# Fitting a nanobody to a Clostridium DUF4160 protein

The surface this nanobody covers is a helical face, mixing greasy and charged side chains, together with the loops beside it. It belongs to the target, a DUF4160 domain-containing protein from Clostridium.

Target sequence: MGELFRLYDFKVCMYNGDTDKHKEPHFHVYTNNGKSATISVSTGKILSGELDRKTLKIIQSILLKNKELFWDRWNNAVAFKKINRIDIKG

Starting nanobody: QVQLQESGGGLVQPGGSLRLSCAASGSTSSIDNMGWYRQPPGKQREWVATILSSGGTYYADSVKGRFAISRDNAKNTVYLQMNDLKPEDTAVYYCNATIGFRESWGQGTQVTVSS

Structure prediction before any mutation:
Amino acid sequence: MGELFRLYDFKVCMYNGDTDKHKEPHFHVYTNNGKSATISVSTGKILSGELDRKTLKIIQSILLKNKELFWDRWNNAVAFKKINRIDIKG
Amino acid sequence: QVQLQESGGGLVQPGGSLRLSCAASGSTSSIDNMGWYRQPPGKQREWVATILSSGGTYYADSVKGRFAISRDNAKNTVYLQMNDLKPEDTAVYYCNATIGFRESWGQGTQVTVSS
């Protein structure tokens, strides 16, 4: 299972071998209200789907503070290795 | 704002090598990541490699072991050393830089691998 973390009303996931639709490093966000999006690790932009503006800003802040962890998790995902969680609260 | 200028493209035989350069100017001290993308003929642009401001490097599976990204912070320049080139590496190669969530792109440099 590729869940990186849960926070507030959303969860963030990466999946092994997830390069069919988007080749660039990315992760998925799922919200309790049924919205979901694919987000670029490099840019923090939505590649597909949609999120509320508040949720997107939170995700982008977390991404900027944890860039190397997100890149390392992506590297594990494309190598079909275990995708460990990220400790956001540190 | 950051401006990017690629150079080093050209025509090369299969198995050959090229080194691409990307010189950055402007607000370069704020750059978070730099990297390379490429657009093969008739295909969508695809990610190739990224170097973080910390020095960490990451590569697409199709180029691992053949391409190496490096950075000269004093010159604000990123390099892509491309070895063992194959016809499928033929593309326009674009340099990319990010400051926060803002992207800057170069105009591209053509790499053609043909026998």
């Amino acid at each position: 299972m590729g869940e990186l973390f849960r926070l507030y009303d959303f969860k963030v996931c990466m999946y092994n071998g997830d390069t069919d639709k988007h080749k660039e490093p990315h992760f998925h966000v799922y919200t309790n209200n049924g919205k979901s999006a694919t987000i670029s690790v490099s840019t923090g932009k939505i590649l597909s789907g949609e999120l509320d503006r508040k949720t997107l800003k939170i995700i982008q802040s977390i991404l900027l503070k944890n860039k190397e962890l997100f890149w390392d998790r992506w590297n594990n995902a494309v190598a079909f290795k275990k995708i460990n969680r990220i400790d956001i609260k540190g | 704002q950051v401006q990017l200028q690629e150079s080093g493209g050209g025509l090369v035989q299969p198995g050959g090598s090229l080194r691409l350069s990307c010189a950055a100017s402007g607000s370069t001290s704020s750059i978070d990541n730099m990297g390379w993308y490429r657009q093969p003929p008739g295909k969508q642009r695809e990610w190739v490699a990224t170097i973080l401001s910390s020095g960490g490097t990451y590569y697409a599976d199709s180029v691992k072991g053949r391409f190496a990204i490096s950075r000269d912070n004093a010159k604000n320049t990123v390099y892509l050393q491309m070895n063992d080139l194959k016809p499928e590496d033929t593309a326009v190669y674009y340099c990319n830089a990010t400051i926060g969530f803002r992207e800057s792109w170069g105009q591209g440099t053509q790499v053609t691998v043909s026998s």

Numbering is sequential along each chain and follows no antibody scheme. Every structure and binding effect here is computed, not measured.

At the start, the binder's CDR2 lies against the target's helical E68, W71 and N75, while CDR1 reaches K67. CDR3 spans the target's T43 to K45 loop and helical Q60 and L64, and the framework meets its E24, P25 and W71. Each mutant is compared with the baseline, the best design so far.

## 1. T50S+E103D

Would you expect T50S+E103D to bind less or more avidly than the baseline? Less avidly, by prediction.

In the baseline, binder T50 rests on target W71, and binder E103 touches target T43 and forms a salt bridge with K45. Both swaps remove a carbon, which may loosen those contacts, but the mutant cannot be placed reliably enough to tell.

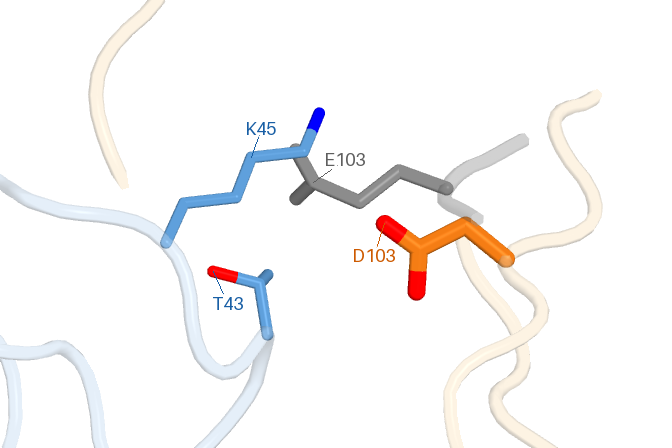
E103D beside target T43 and K45, with the old side chain gray, the new one orange and the target's residues blue. Only one of the repeated predictions is pictured each time, with dashes for its possible hydrogen bonds; the description keeps to bonds found in a majority of the models.

## 2. D32F+G56S+E103R

True or false: D32F+G56S+E103R weakens predicted binding? True, it does.

Binder G56 only grazes target E68, but binder D32 and E103 pair with target K67 and K45. Removing one negative charge and reversing the other could spoil that pairing, though no dependable model of the complex confirms it.

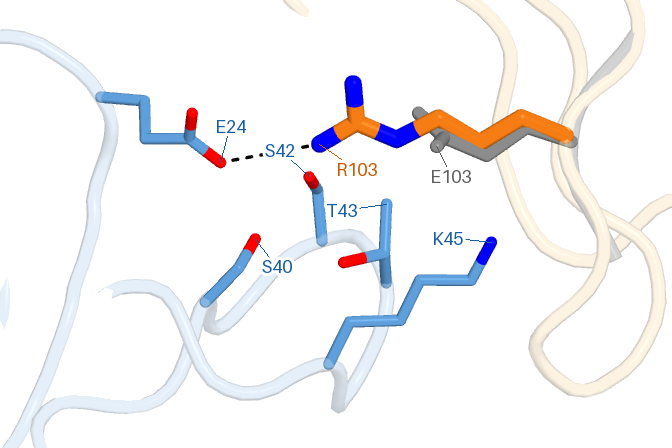
E103R with target S42, T43 and K45.

## 3. S54Y+Y58F+G100D

Relative to the baseline, is S54Y+Y58F+G100D modelled as a tighter or a looser binder? Looser.

Before the swaps, binder S54 hydrogen-bonds to target E68, binder Y58 lies on target W71 and N75, and binder G100 skims target L64. The mutant's position is uncertain, so the effects of added bulk, a missing hydroxyl and a new charge cannot be separated.

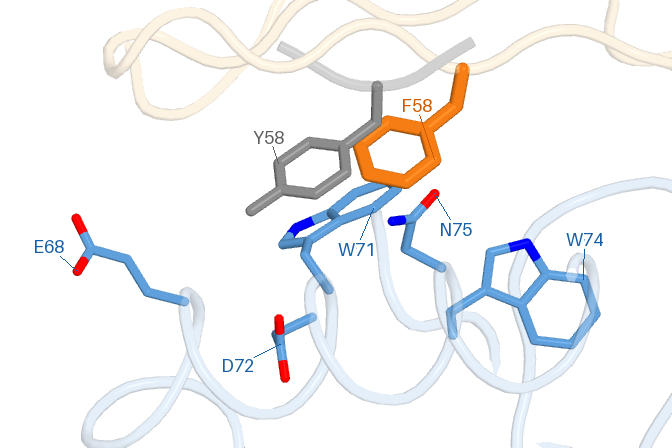
Y58F with target W71, D72 and N75.

## 4. G56T

Does G56T make a better binder? No, it is predicted to be about the same.

Threonine at this CDR2 position brushes target E68 as lightly as glycine does. Elsewhere, binder E46 and Y58 pick up contacts with target K23 and D72, to no evident benefit. The starting design remains the baseline.

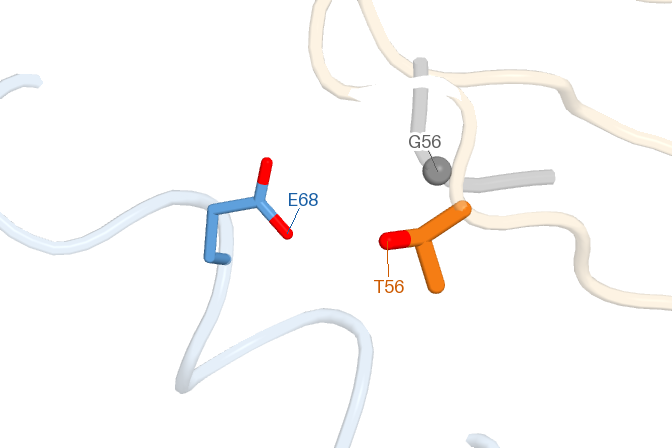
G56T beside target E68.

## 5. L52V

Can you tell whether L52V binds less or more avidly than the baseline? Less avidly, the calculation says.

Binder L52, in CDR2, sits against target E68 and W71. Valine is also hydrophobic, but shorter, and may fail to reach the tryptophan ring. That remains an inference, since the mutant has no trustworthy bound structure.

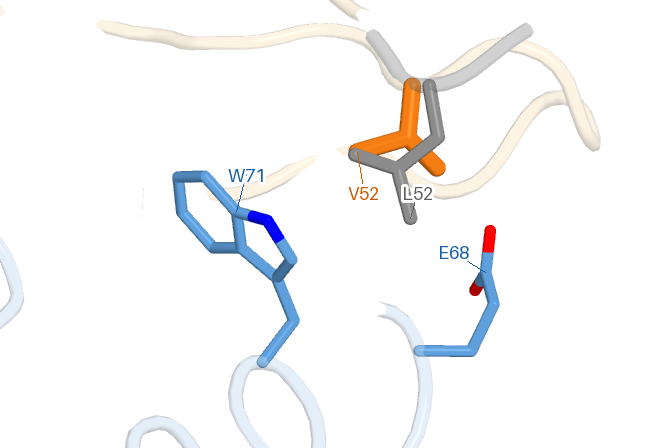
L52V with target E68 and W71.

## 6. D32E+S53T+Y58Q

True or false: D32E+S53T+Y58Q makes a weaker binder? True, its computed binding is weaker.

In the baseline, binder D32 pairs with target K67, binder S53 has no lasting partner, and binder Y58 covers target W71 and N75. Losing the aromatic ring is a plausible cost, but the swaps come together and the new contacts are unresolved.

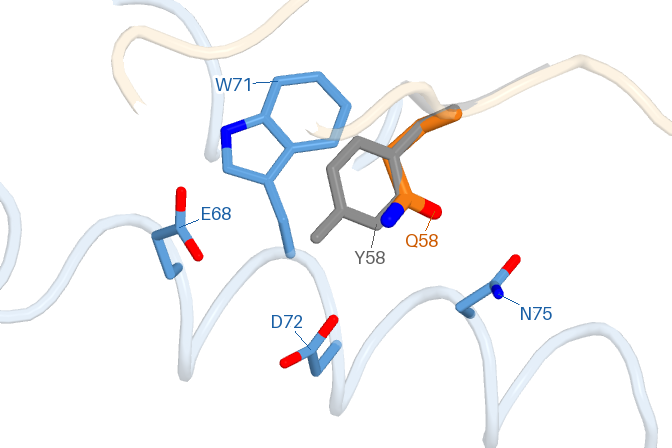
Y58Q, laid onto the earlier design's pose, with target W71, D72 and N75.

## 7. F101L+E103N

Is F101L+E103N predicted to be tighter or looser than the baseline? Tighter, and it becomes the new baseline.

In CDR3, F101 lies against target T43, G44, Q60 and L64. Leucine keeps Q60 and L64 and adds a backbone hydrogen bond to target K45. Binder N103 gives up the K45 salt bridge but stays on target T43 and hydrogen-bonds to its backbone. Binder Y37 also gains a hydrogen bond to target E24. The smaller side chains may seat CDR3 better, though neither earns the credit alone.

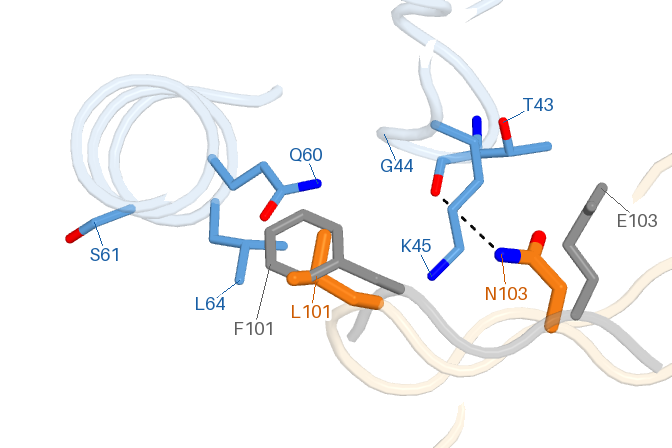
F101L+E103N with target T43, K45, Q60 and L64.

## 8. R102V

Does R102V improve predicted binding? No, it makes little difference.

Neither arginine nor valine at this CDR3 position holds a contact with the target, which probably explains why so large a chemical change passes unnoticed. The swap is not kept.

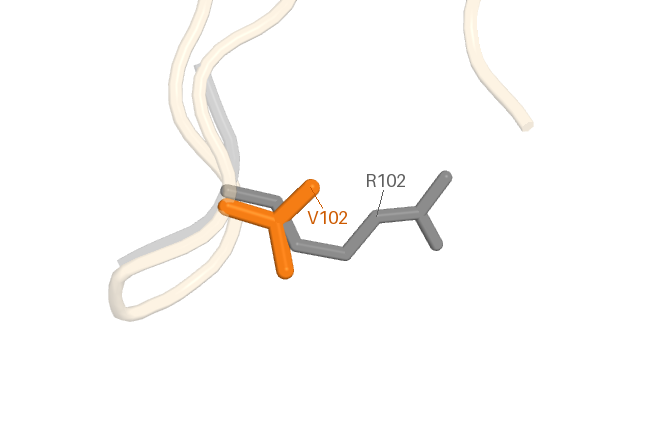
R102V, with no target residue near enough to draw.

## 9. N33E+G56S+G100R

Would you say N33E+G56S+G100R binds less or more avidly than the baseline? Far more avidly, by prediction, and all three swaps carry forward.

In CDR1, N33 hardly meets target S42, K67 and W71. Glutamate nestles against S42 and W71, hydrogen-bonds to both, and forms a salt bridge with K67: a carboxylate suits this cluster of donors and positive charge. Binder S56 adds a hydrogen bond to target E68, while R100, like the glycine it replaces, only skims target L64.

Elsewhere, binder E46 meets target K23, binder W47 bonds to K23 backbone to backbone, and binder Y58 hydrogen-bonds to target D72. The recently gained hydrogen bonds of binder Y37, L101 and N103 disappear.

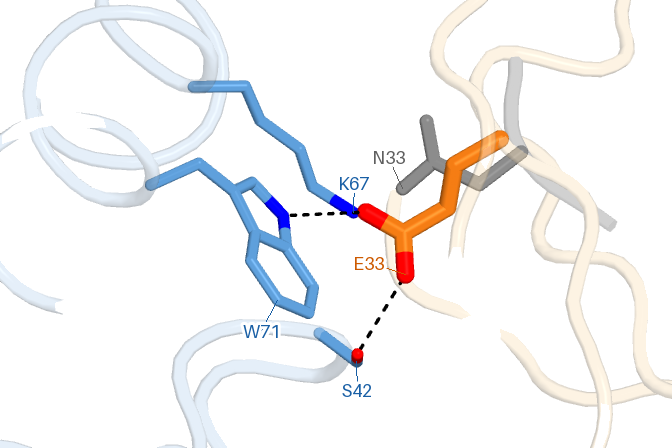
N33E with target S42, K67 and W71.

## 10. E33T

True or false: E33T weakens modelled binding? True, and by a wide margin.

Short, neutral threonine loses the hydrogen bonds to target S42 and W71, and the salt bridge with K67 dwindles to a faint touch. Binder N103 regains contact with target T43, but that does not compensate.

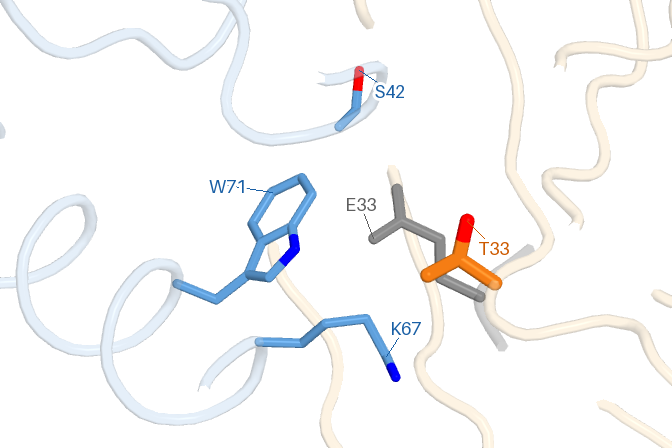
E33T with target S42, K67 and W71.

## 11. E33D

Against the baseline, is E33D a tighter or a looser binder? Much looser, according to the prediction.

Aspartate keeps the salt bridge with target K67 but loses S42 and W71. Charge alone therefore seems insufficient: glutamate's extra carbon apparently carries the carboxylate to where it can also accept hydrogen bonds. E33 stays.

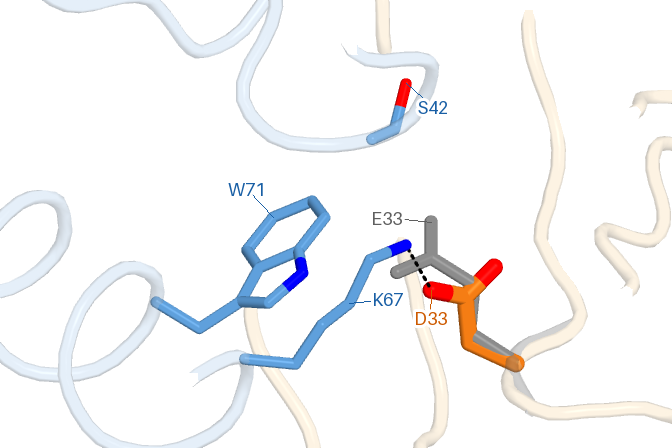
E33D with target S42, K67 and W71.

## 12. D32T+L101F

Does D32T+L101F make a better binder? No, it is computed to be a far worse one.

By now binder D32 only grazes target L64 and K67, and threonine loses even that. Binder L101 fits among target T43, Q60, L63 and L64, whereas phenylalanine retains only Q60. Although binder N103 picks up target T43, the rigid ring appears a poor fit. D32T may share the blame.

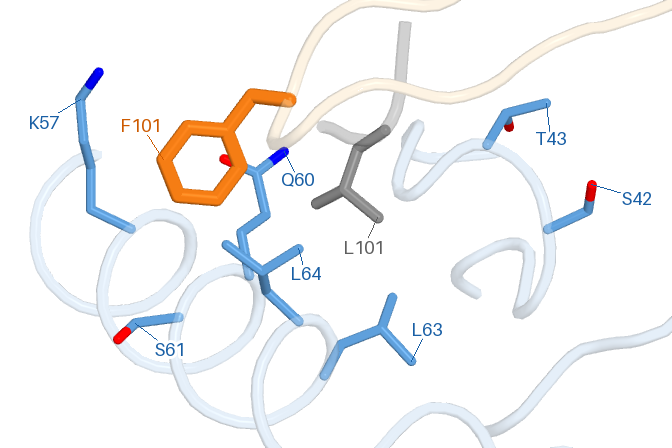
L101F with target T43, Q60, L63 and L64.

## 13. T98V

Do you think T98V binds less or more avidly than the baseline? More avidly, in the model, so it becomes the baseline.

In CDR3, T98 leans on target S42 and hydrogen-bonds to K67. Valine, similar in shape with a methyl in place of the hydroxyl, keeps S42 and loses the bond. The contacts do not explain the gain.

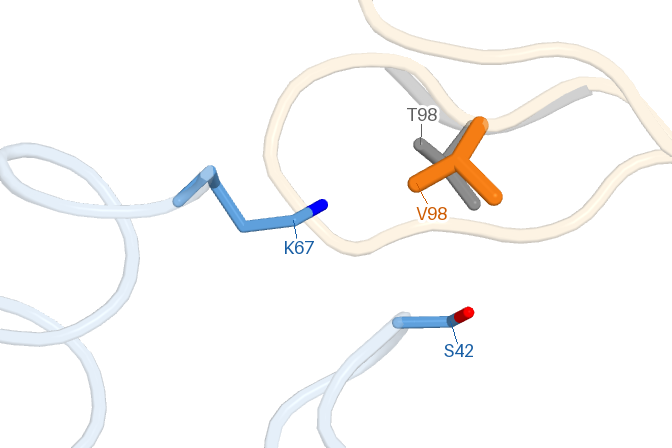
T98V with target S42 and K67.

## 14. L52G+S56K+Y58T

True or false: L52G+S56K+Y58T is a weaker binder? True, predicted binding falls steeply.

Binder L52 and Y58 both press on target W71, while binder S56 and Y58 hydrogen-bond to target E68 and D72, respectively. No convincing bound arrangement emerges for the mutant. Stripping two large side chains from CDR2 probably removes too much packing, though no swap is isolated.

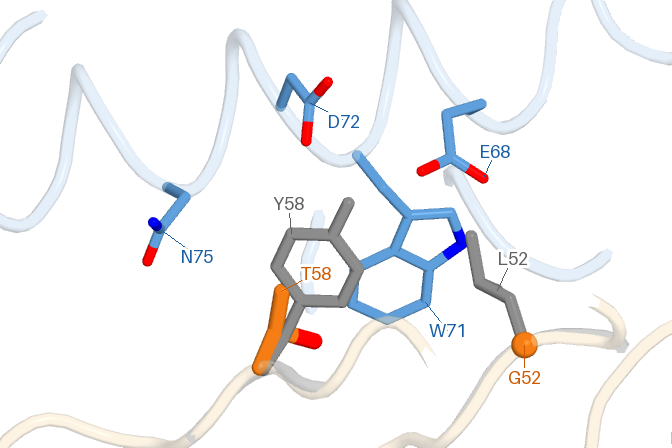
L52G+Y58T, laid onto the earlier design's pose, with target E68, W71, D72 and N75.

## 15. L52M+S56R

Is L52M+S56R tighter or looser than the baseline? Neither; its predicted affinity is about equal.

Methionine keeps leucine's contact with target W71 but lets go of E68. Arginine trades serine's hydrogen bond to E68 for packing against it and a salt bridge with target D72. Gains and losses may cancel, and the baseline stands.

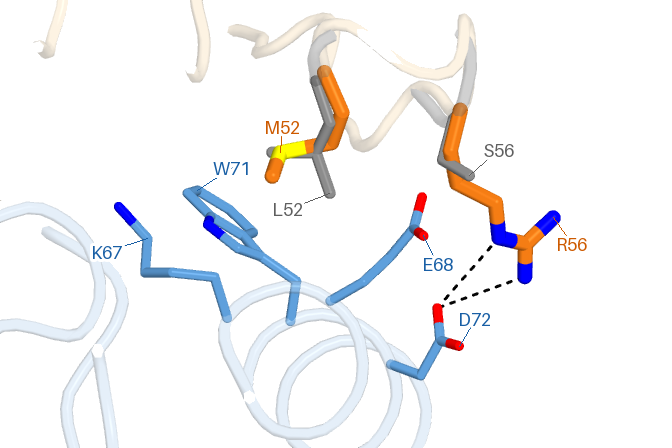
L52M+S56R with target E68, W71 and D72.

## 16. L101G

Does L101G improve this binder? No, its expected binding is far worse.

Leucine's packing against target T43, Q60, L63 and L64 gives way to glancing contact with T43 and K45. Binder R100, which rests on target L64 in the current baseline, loses that contact too. With no side chain, glycine presumably leaves this greasy patch uncovered.

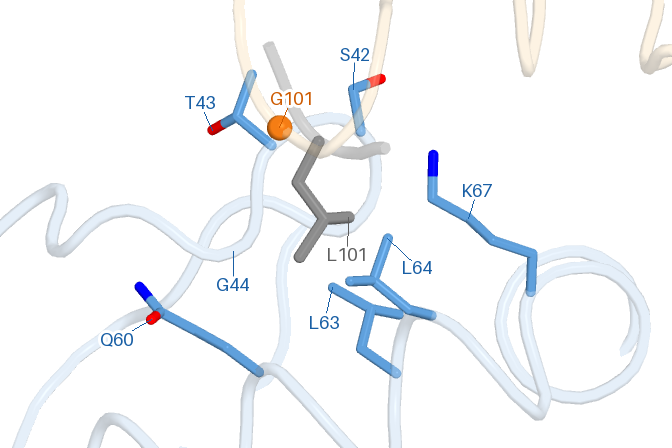
L101G with target T43, Q60, L63 and L64.

## 17. Y58F

May I ask whether Y58F binds less or more avidly than the baseline? About equally avidly, by prediction.

Phenylalanine loses the hydrogen bond to target D72 but still lies on W71 and N75, suggesting that the ring matters more than its hydroxyl. Tyrosine is retained.

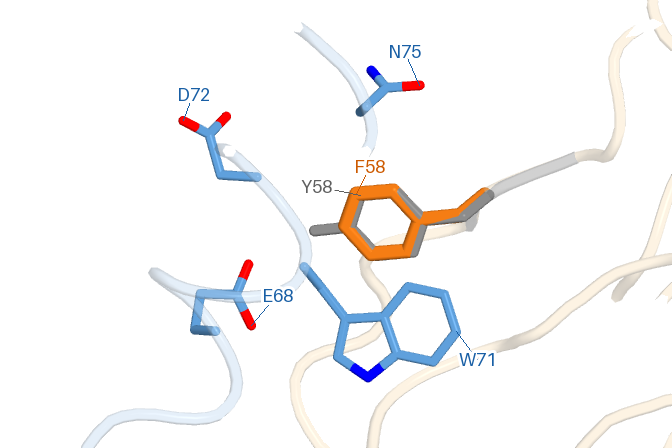
Y58F with target W71, D72 and N75.

## What this target wants

The best design overall carries N33E+G56S+T98V+G100R+F101L+E103N. It is predicted to bind far better than the start, with a confidently modelled interface.

Final nanobody: QVQLQESGGGLVQPGGSLRLSCAASGSTSSIDEMGWYRQPPGKQREWVATILSSGSTYYADSVKGRFAISRDNAKNTVYLQMNDLKPEDTAVYYCNAVIRLRNSWGQGTQVTVSS

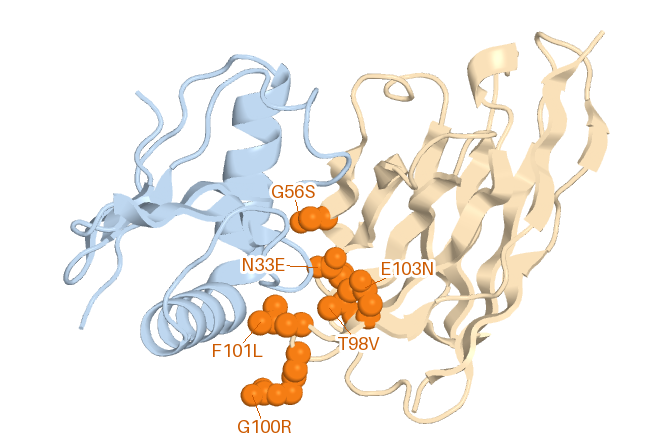
The final complex, with the target pale blue, the binder pale orange and side chains that differ from the start as orange spheres.

The predictions most clearly favor glutamate at binder position 33, long enough to join target S42, K67 and W71, and leucine at 101, against target T43, Q60, L63 and L64. They also prefer valine to threonine at binder position 98.

Around target W71, the favored design keeps binder W47 and T50, a sizeable hydrophobic side chain at 52 and an aromatic ring at 58, where tyrosine and phenylalanine both serve. Binder serines 54 and 56 hydrogen-bond to target E68, although position 56 appears tolerant, as does 102.

The predictions argue against shortening binder residues 33 or 52, or emptying position 101. Less certainly, because other swaps accompany them, they disfavor phenylalanine at 101 and losing the ring at 58. Overall, they favor side chains whose length and shape fit the site, since a matching charge or an extra hydrogen bond is not always enough.